Reading a minibinder interface one mutation at a time

The starting design was a 69-residue minibinder that lay with its first helix against the dihydrolipoyllysine-residue acetyltransferase component of the acetoin cleaving system. All structures and binding outcomes described here were computed, not measured.

Target sequence: MAIAHRRIGTGPLRVIVLHDWFGTSANWGSVLDHLDPEGFSYAFLDYRGYGERRDVAGRYSLPEIADDVLELADQLGWDTFSLLGHSMGGKAVQQVLVRAPERIEKLIGLAPVPASPYAMDDQTHALFHGAAEDPEKRRTILDLVTGNRASRHWLDRMVAHSLAVSRPEAFAAYLASWQPADLSAAVKGNTVPVLVLVGEYDLALTAEVMRATWQAWYPNCRIVTIPGSGHYPPHETPVAFATEVEAFLRA

Starting design: RRLTRAEFDALKQLNVYYFHFYYNPDTDGIDDALEDARETLEKYSDHEKIAAAAEIAIAFLERKRRARQ

Co-folded model of the target and the binder:
Amino acid sequence: MAIAHRRIGTGPLRVIVLHDWFGTSANWGSVLDHLDPEGFSYAFLDYRGYGERRDVAGRYSLPEIADDVLELADQLGWDTFSLLGHSMGGKAVQQVLVRAPERIEKLIGLAPVPASPYAMDDQTHALFHGAAEDPEKRRTILDLVTGNRASRHWLDRMVAHSLAVSRPEAFAAYLASWQPADLSAAVKGNTVPVLVLVGEYDLALTAEVMRATWQAWYPNCRIVTIPGSGHYPPHETPVAFATEVEAFLRA
Amino acid sequence: RRLTRAEFDALKQLNVYYFHFYYNPDTDGIDDALEDARETLEKYSDHEKIAAAAEIAIAFLERKRRARQ
């Protein structure tokens, strides 16, 4: 059965794009207006239980995302391609890299969860693991990762969208997969070119975290901080985000 | 309601200490981080979010320091 996905562009530089825990293939703000459709071919995946694949059953795990990414690449006839992953999607692209390193040209992490288990104190653990059916907990998470500076209206809209487009059991299961998984030994020393983009106002996934994780494990890793943005540069600073991504991919 | 720049920087620094010593439990500087977190708690004792984050960081750093012995 064909893997449903969103496409932008017909260019020679091929990119598969993986959304965050709260997102979908469609929830990238206005950034889609700023991507170059002649230079690039973007394929945006919905994870099982999310977006247009909301009713597709699965285990809702990083290995399953990697299987679906590789099946999508085969369906598109893409022998090699680059990956872009947002947050949990940044951990998912590393699962793909471990599975099929010869197929990956370049790797981009947007506020990416690192390959190691994600650190949580007891309060954060309760907040994240309680959020699947709790709009207030979802809003608290989004407010935290955007630096307590996003408007109430934007936060409420993101929460409502996230609840509408994802199955609660899938949302919970992905957390149970991405939080404890440890890919760090498998990625250490991999020479793939890596760009890590972090928002200035992201309180959790900071440049300092990326230096201690991504940059410690990937010898060809560059970290760029995007001024004026938190965890969601596609919404908060879409032109700067698109510019950094496409410059890296062309290089 | 919105954090001032100073409040944001303080909260971010507390989170940085937590994650740094989580990923690098044996590196130098834990005593300095602990001192800074305690000073931050004192300075921001009336700020609910910063005080809570400081208490979490202090407890974590104290546990990591004890584990080195």

Below, residues numbered above 100 belong to the target and all others to the binder. On helix 1, F8, L11, K12 and N15 gathered around target L203, while Y18, F19 and Y22 met A119, and Y23 reached A212 and T213. R2 and L3, in the opening loop, lay against target R149 and N148. Salt bridges joined R5 to E200 and, from helix 3, K49 to D143. This was the first working design, the one on which mutations were made and judged.

The design carrying L11P and Y23F was predicted to bind far worse than the working design. Both positions had touched the target from helix 1, but the variant could not be placed reliably. Proline lacks the backbone NH that a helix needs, making L11P the likelier cause, although the pairing left that unproven.

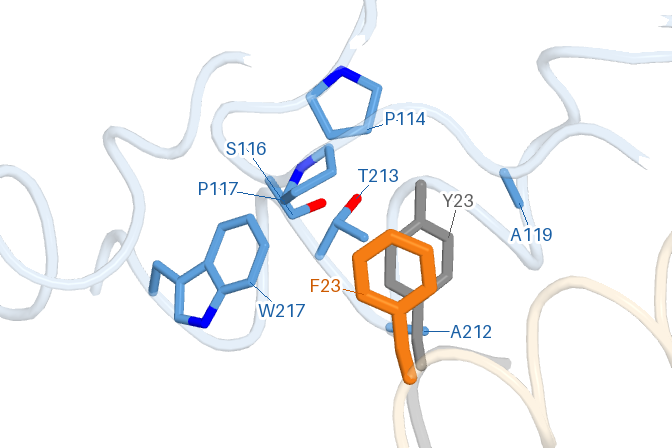
Y23F, overlaid on the earlier pose near target A212 and T213, with the old side chain gray, the new one orange and target residues blue. Here and below, any dashes link polar atoms that lie close in one sampled model; the text goes by what most predictions agree on, which may be fewer bonds.

With the working design as the baseline, L3F sharply lowered predicted affinity. The phenylalanine kept the loop's contact with target N148 and added a backbone hydrogen bond to it, while the distant K49 salt bridge to D143 disappeared. These changes did not clearly explain so large a drop.

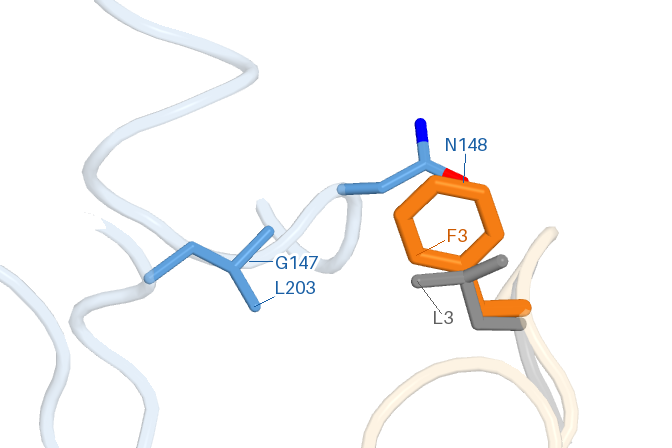
L3F beside target G147, N148 and L203.

Once A52E was introduced, binding was expected to stay about level. Alanine on helix 3 had made no lasting contact, whereas the longer glutamate reached target Q123 and hydrogen-bonded to it. A surface hydrogen bond competes with water, which may be why it added little. The working design stayed unchanged.

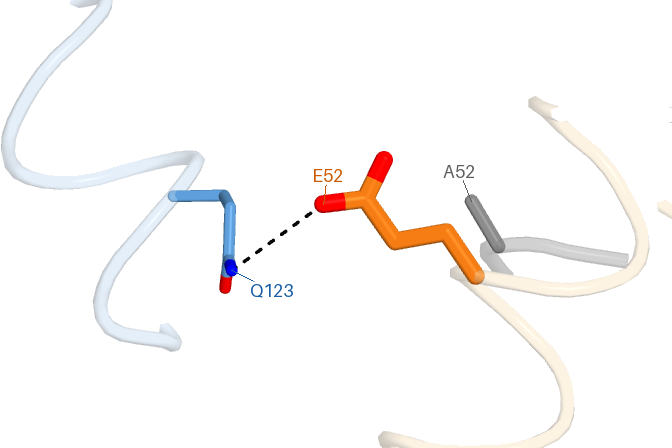
A52E beside target Q123.

The modelled interaction suffered with F19L. Phenylalanine on helix 1 had spanned target Y118, A119 and V209, and leucine reached only V209. The smaller side chain probably gave up contact without offering anything in exchange.

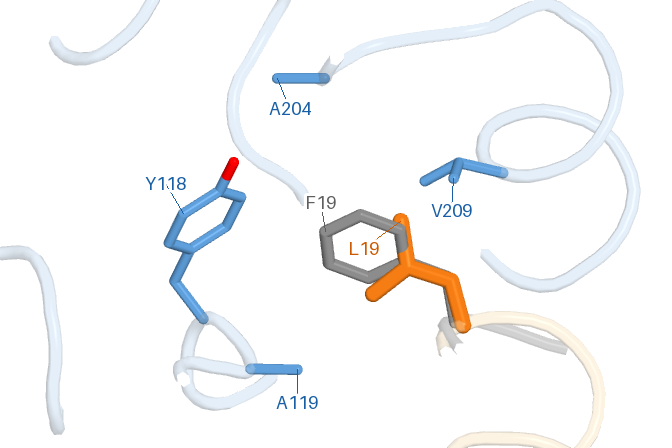
F19L among target Y118, A119, A204 and V209.

Carrying Y18N, the binder was predicted to bind much less readily. Tyrosine had rested on target A119 and hydrogen-bonded to the backbone of D121. Asparagine may be too short to do either from helix 1, but no trustworthy placement emerged to check this.

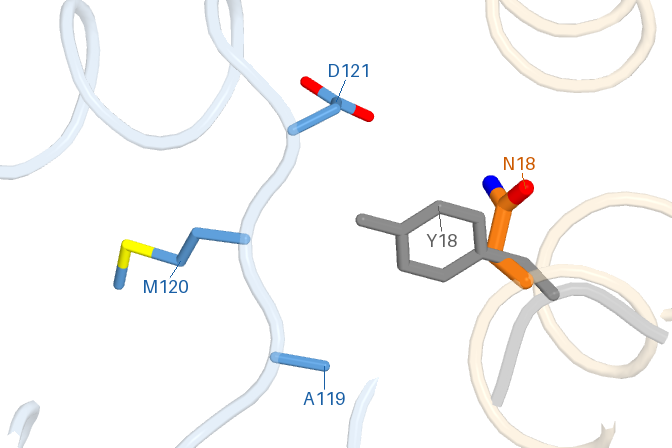
Y18N near target A119, M120 and D121.

For L11E, the model returned severely impaired binding. Leucine had sat against target L203, and the variant had no dependable bound arrangement. Pressing a charge against a hydrophobic side chain is costly, a plausible reason for the loss.

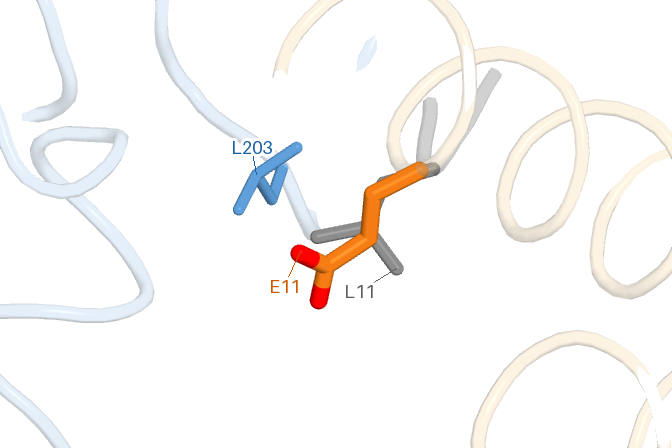
L11E near target L203.

The N15S design underperformed the working design in predicted binding. Serine kept asparagine's hydrogen bond to the backbone of target L203, though R2 no longer leaned on R149. That bond alone was apparently not enough, and serine may have covered L203 less well.

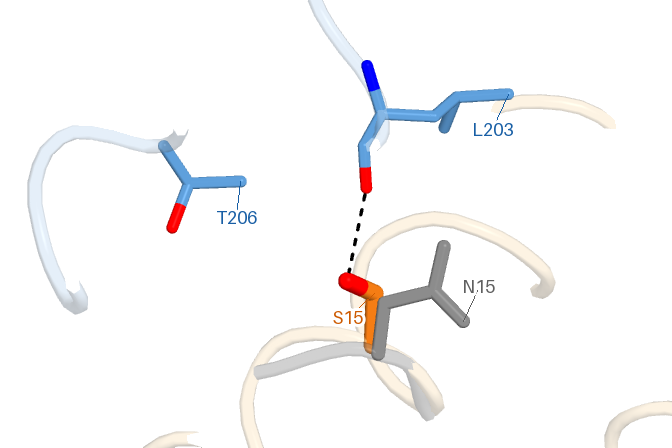
N15S beside target L203 and T206.

Against the same baseline, L3F and A52E together raised predicted affinity. F3 again bonded to target N148, E52 again reached Q123, and the K49 salt bridge was again absent. R2 gained a hydrogen bond to the backbone of target A150. Neither mutation had helped alone, and the contacts did not settle why the pair did. Both were carried forward in the working design.

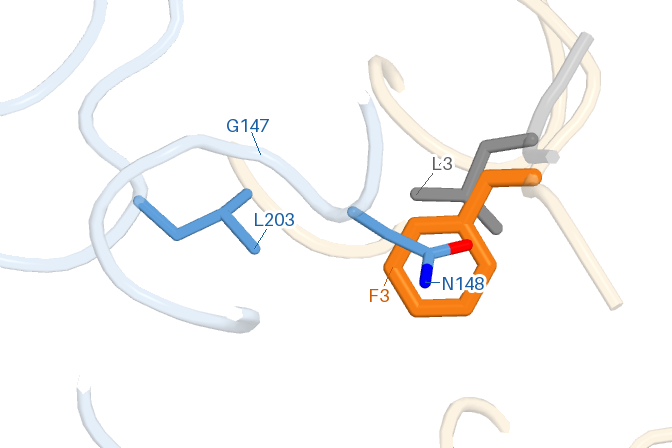
L3F, in the design also carrying A52E, beside target G147, N148 and L203.

With F19Q added, binding was expected to increase. The ring had lain against target Y118, A119, A204 and V209. Glutamine kept the V209 contact and hydrogen-bonded to T206 and the backbone of A204, while neighboring Y18, H20 and Y23 gained contacts. Unlike leucine, an amide could satisfy the polar groups here, which probably repaid the loss of the ring. Q19 joined the working design.

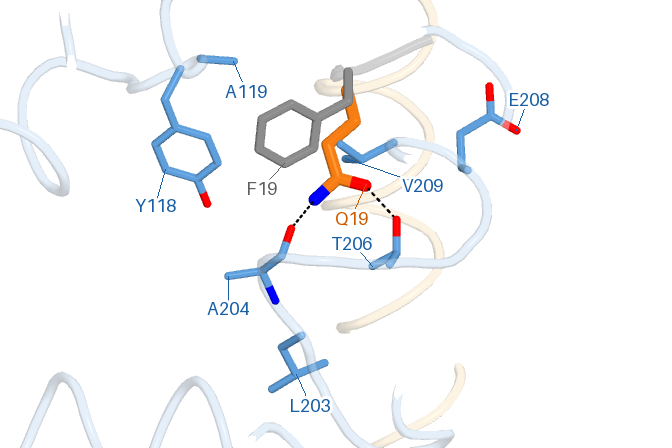
F19Q among target A204, T206 and V209.

The computed interaction weakened with V16N. Valine on helix 1 had touched target E208, and asparagine kept that contact while bonding to T206. However, Q19 lost its hydrogen bonds to T206 and A204, and L11 left L203. The new amide may have competed with Q19, at a cost that gains elsewhere did not cover.

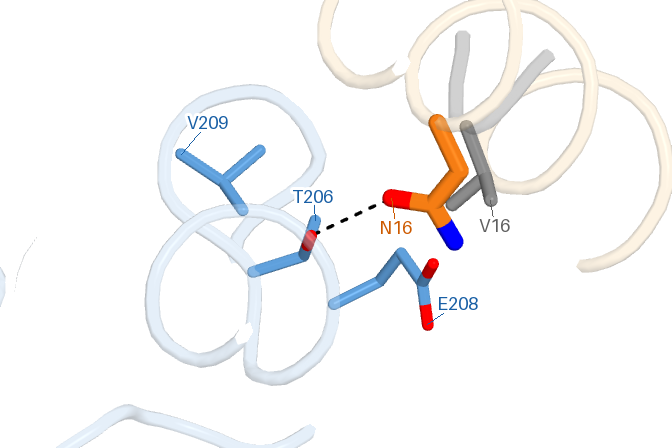
V16N beside target T206, E208 and V209.

Bearing Y22K, the binder was expected to engage the target far less readily. Tyrosine on helix 1 had rested against target A119, whereas lysine hydrogen-bonded to its backbone. F3 also lost its bond to N148, and I56 its contact with Q123. A flexible, charged chain seemed a poor substitute for a broad ring over this small nonpolar residue.

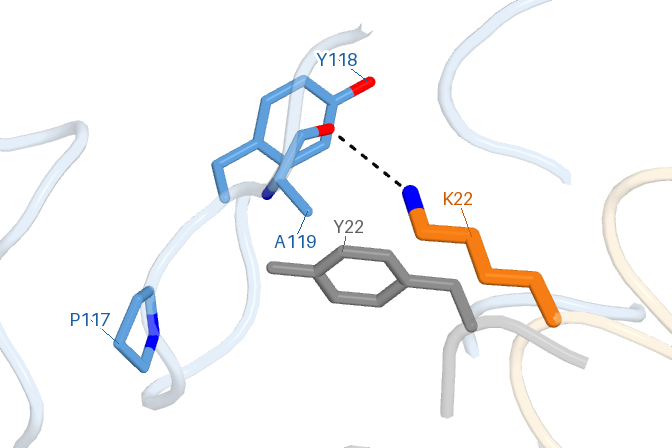
Y22K near target P117, Y118 and A119.

The prediction for F8S with Y18F was greatly impaired binding. F8 had nestled against target G147, Y201 and L203, a region that serine only grazed. F18 touched A119, M120 and D121 but lacked the hydroxyl to bond with the D121 backbone. Either loss on helix 1 could have been responsible.

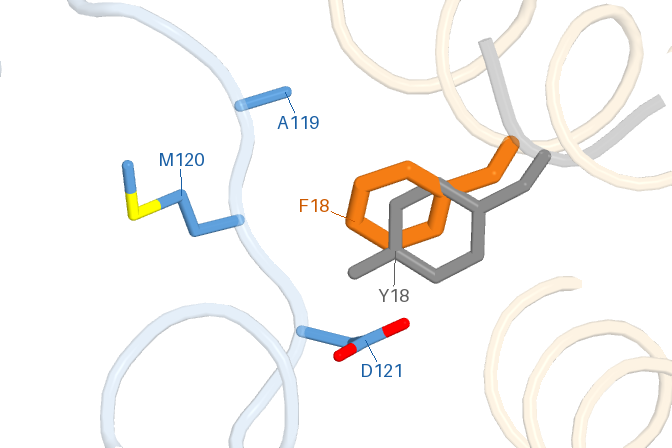
Y18F beside target A119, M120 and D121.

The design with V16I and Q19P fell far short of the working design in modelled binding. Isoleucine touched target E208 as valine had, but proline kept only the V209 contact and lost glutamine's hydrogen bonds. The binder shifted, loosening contacts at F3, F8 and H20. Proline may have distorted helix 1, though neither mutation was tested alone.

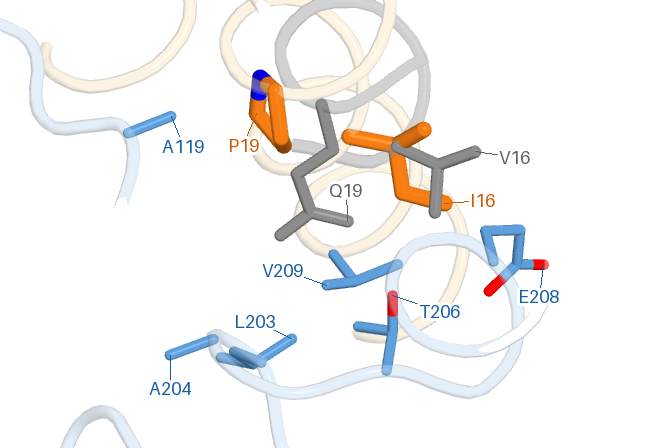
Q19P and V16I near target A204, T206, E208 and V209.

Relative to the working design, F3S with K12G steeply lowered computed affinity. Serine in the loop still touched target N148 and added hydrogen bonding there. K12 had bonded to the backbone of E200 and lain along L203, which glycine hardly reached. Lost bulk at either position, or glycine's tendency to loosen a helix, could account for the result.

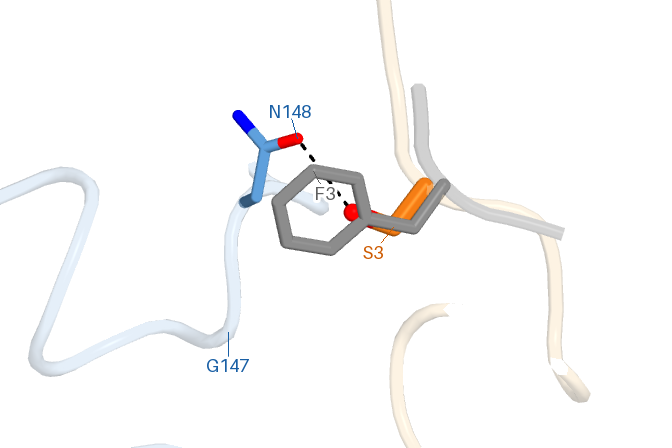
F3S beside target G147 and N148.

Once Y18L and Y23M were introduced, binding was expected to fall a long way. Leucine lost tyrosine's bond to target D121 and only brushed the surface. Methionine touched S116 in place of A119, V209, A212 and T213, and contacts at K12 and Q19 rearranged. The reach of the rings probably mattered, but their shares could not be separated.

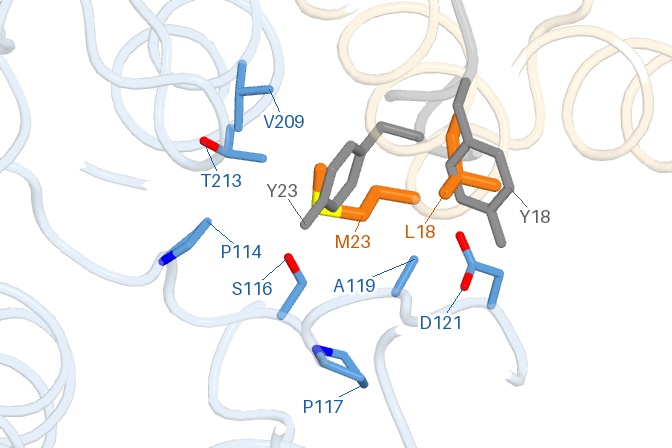
Y23M and Y18L near target S116, A119, D121 and T213.

For N15I, the model returned improved binding. Isoleucine gave up the hydrogen bond to the backbone of target L203 and settled against that residue instead. Since serine had kept the bond and fared worse, this position appeared to favor nonpolar bulk, extending the stripe formed by F8 and L11. I15 was carried forward.

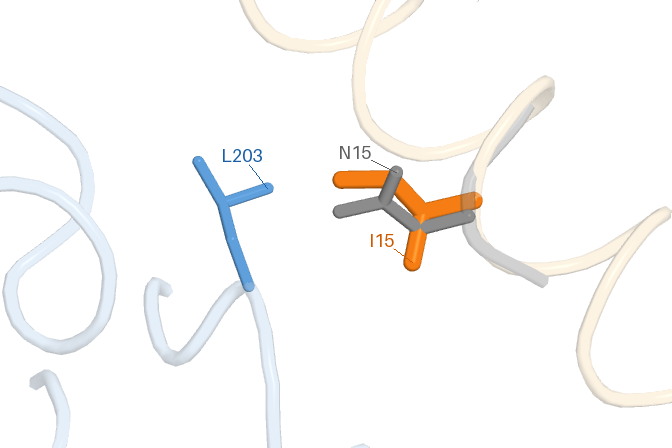
N15I beside target L203.

The best design overall combined L3F, N15I, F19Q and A52E. It was predicted to bind far better than the start, with a confidently modelled interface that included the K49 salt bridge to target D143.

Final design: RRFTRAEFDALKQLIVYYQHFYYNPDTDGIDDALEDARETLEKYSDHEKIAEAAEIAIAFLERKRRARQ

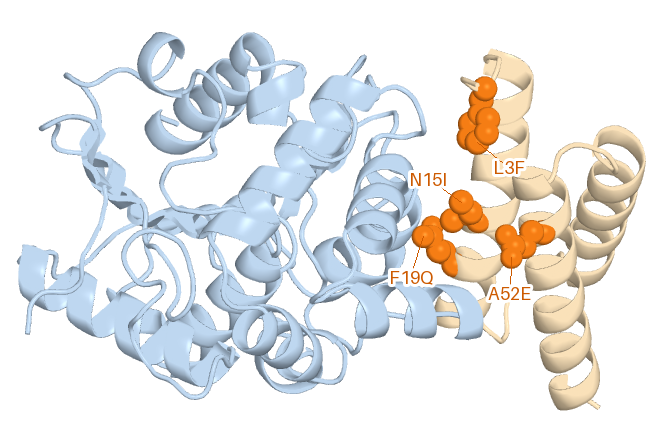
The final complex, with the target pale blue, the binder pale orange and side chains that differ from the start as orange spheres.

The predictions favored an interface carried by helix 1, with hydrophobic F8, L11 and I15 around target L203 and the long K12 side chain alongside. Farther along, they favored glutamine at 19 to bond with target A204 and T206, valine over asparagine at 16, and tyrosines at 18, 22 and 23. Support for F8, K12 and Y23 came only from paired mutations, and F3 and E52 helped only together. The predictions argued against proline or glycine in helix 1, a charge at 11 or 22, and smaller side chains in place of the tyrosines or around target L203.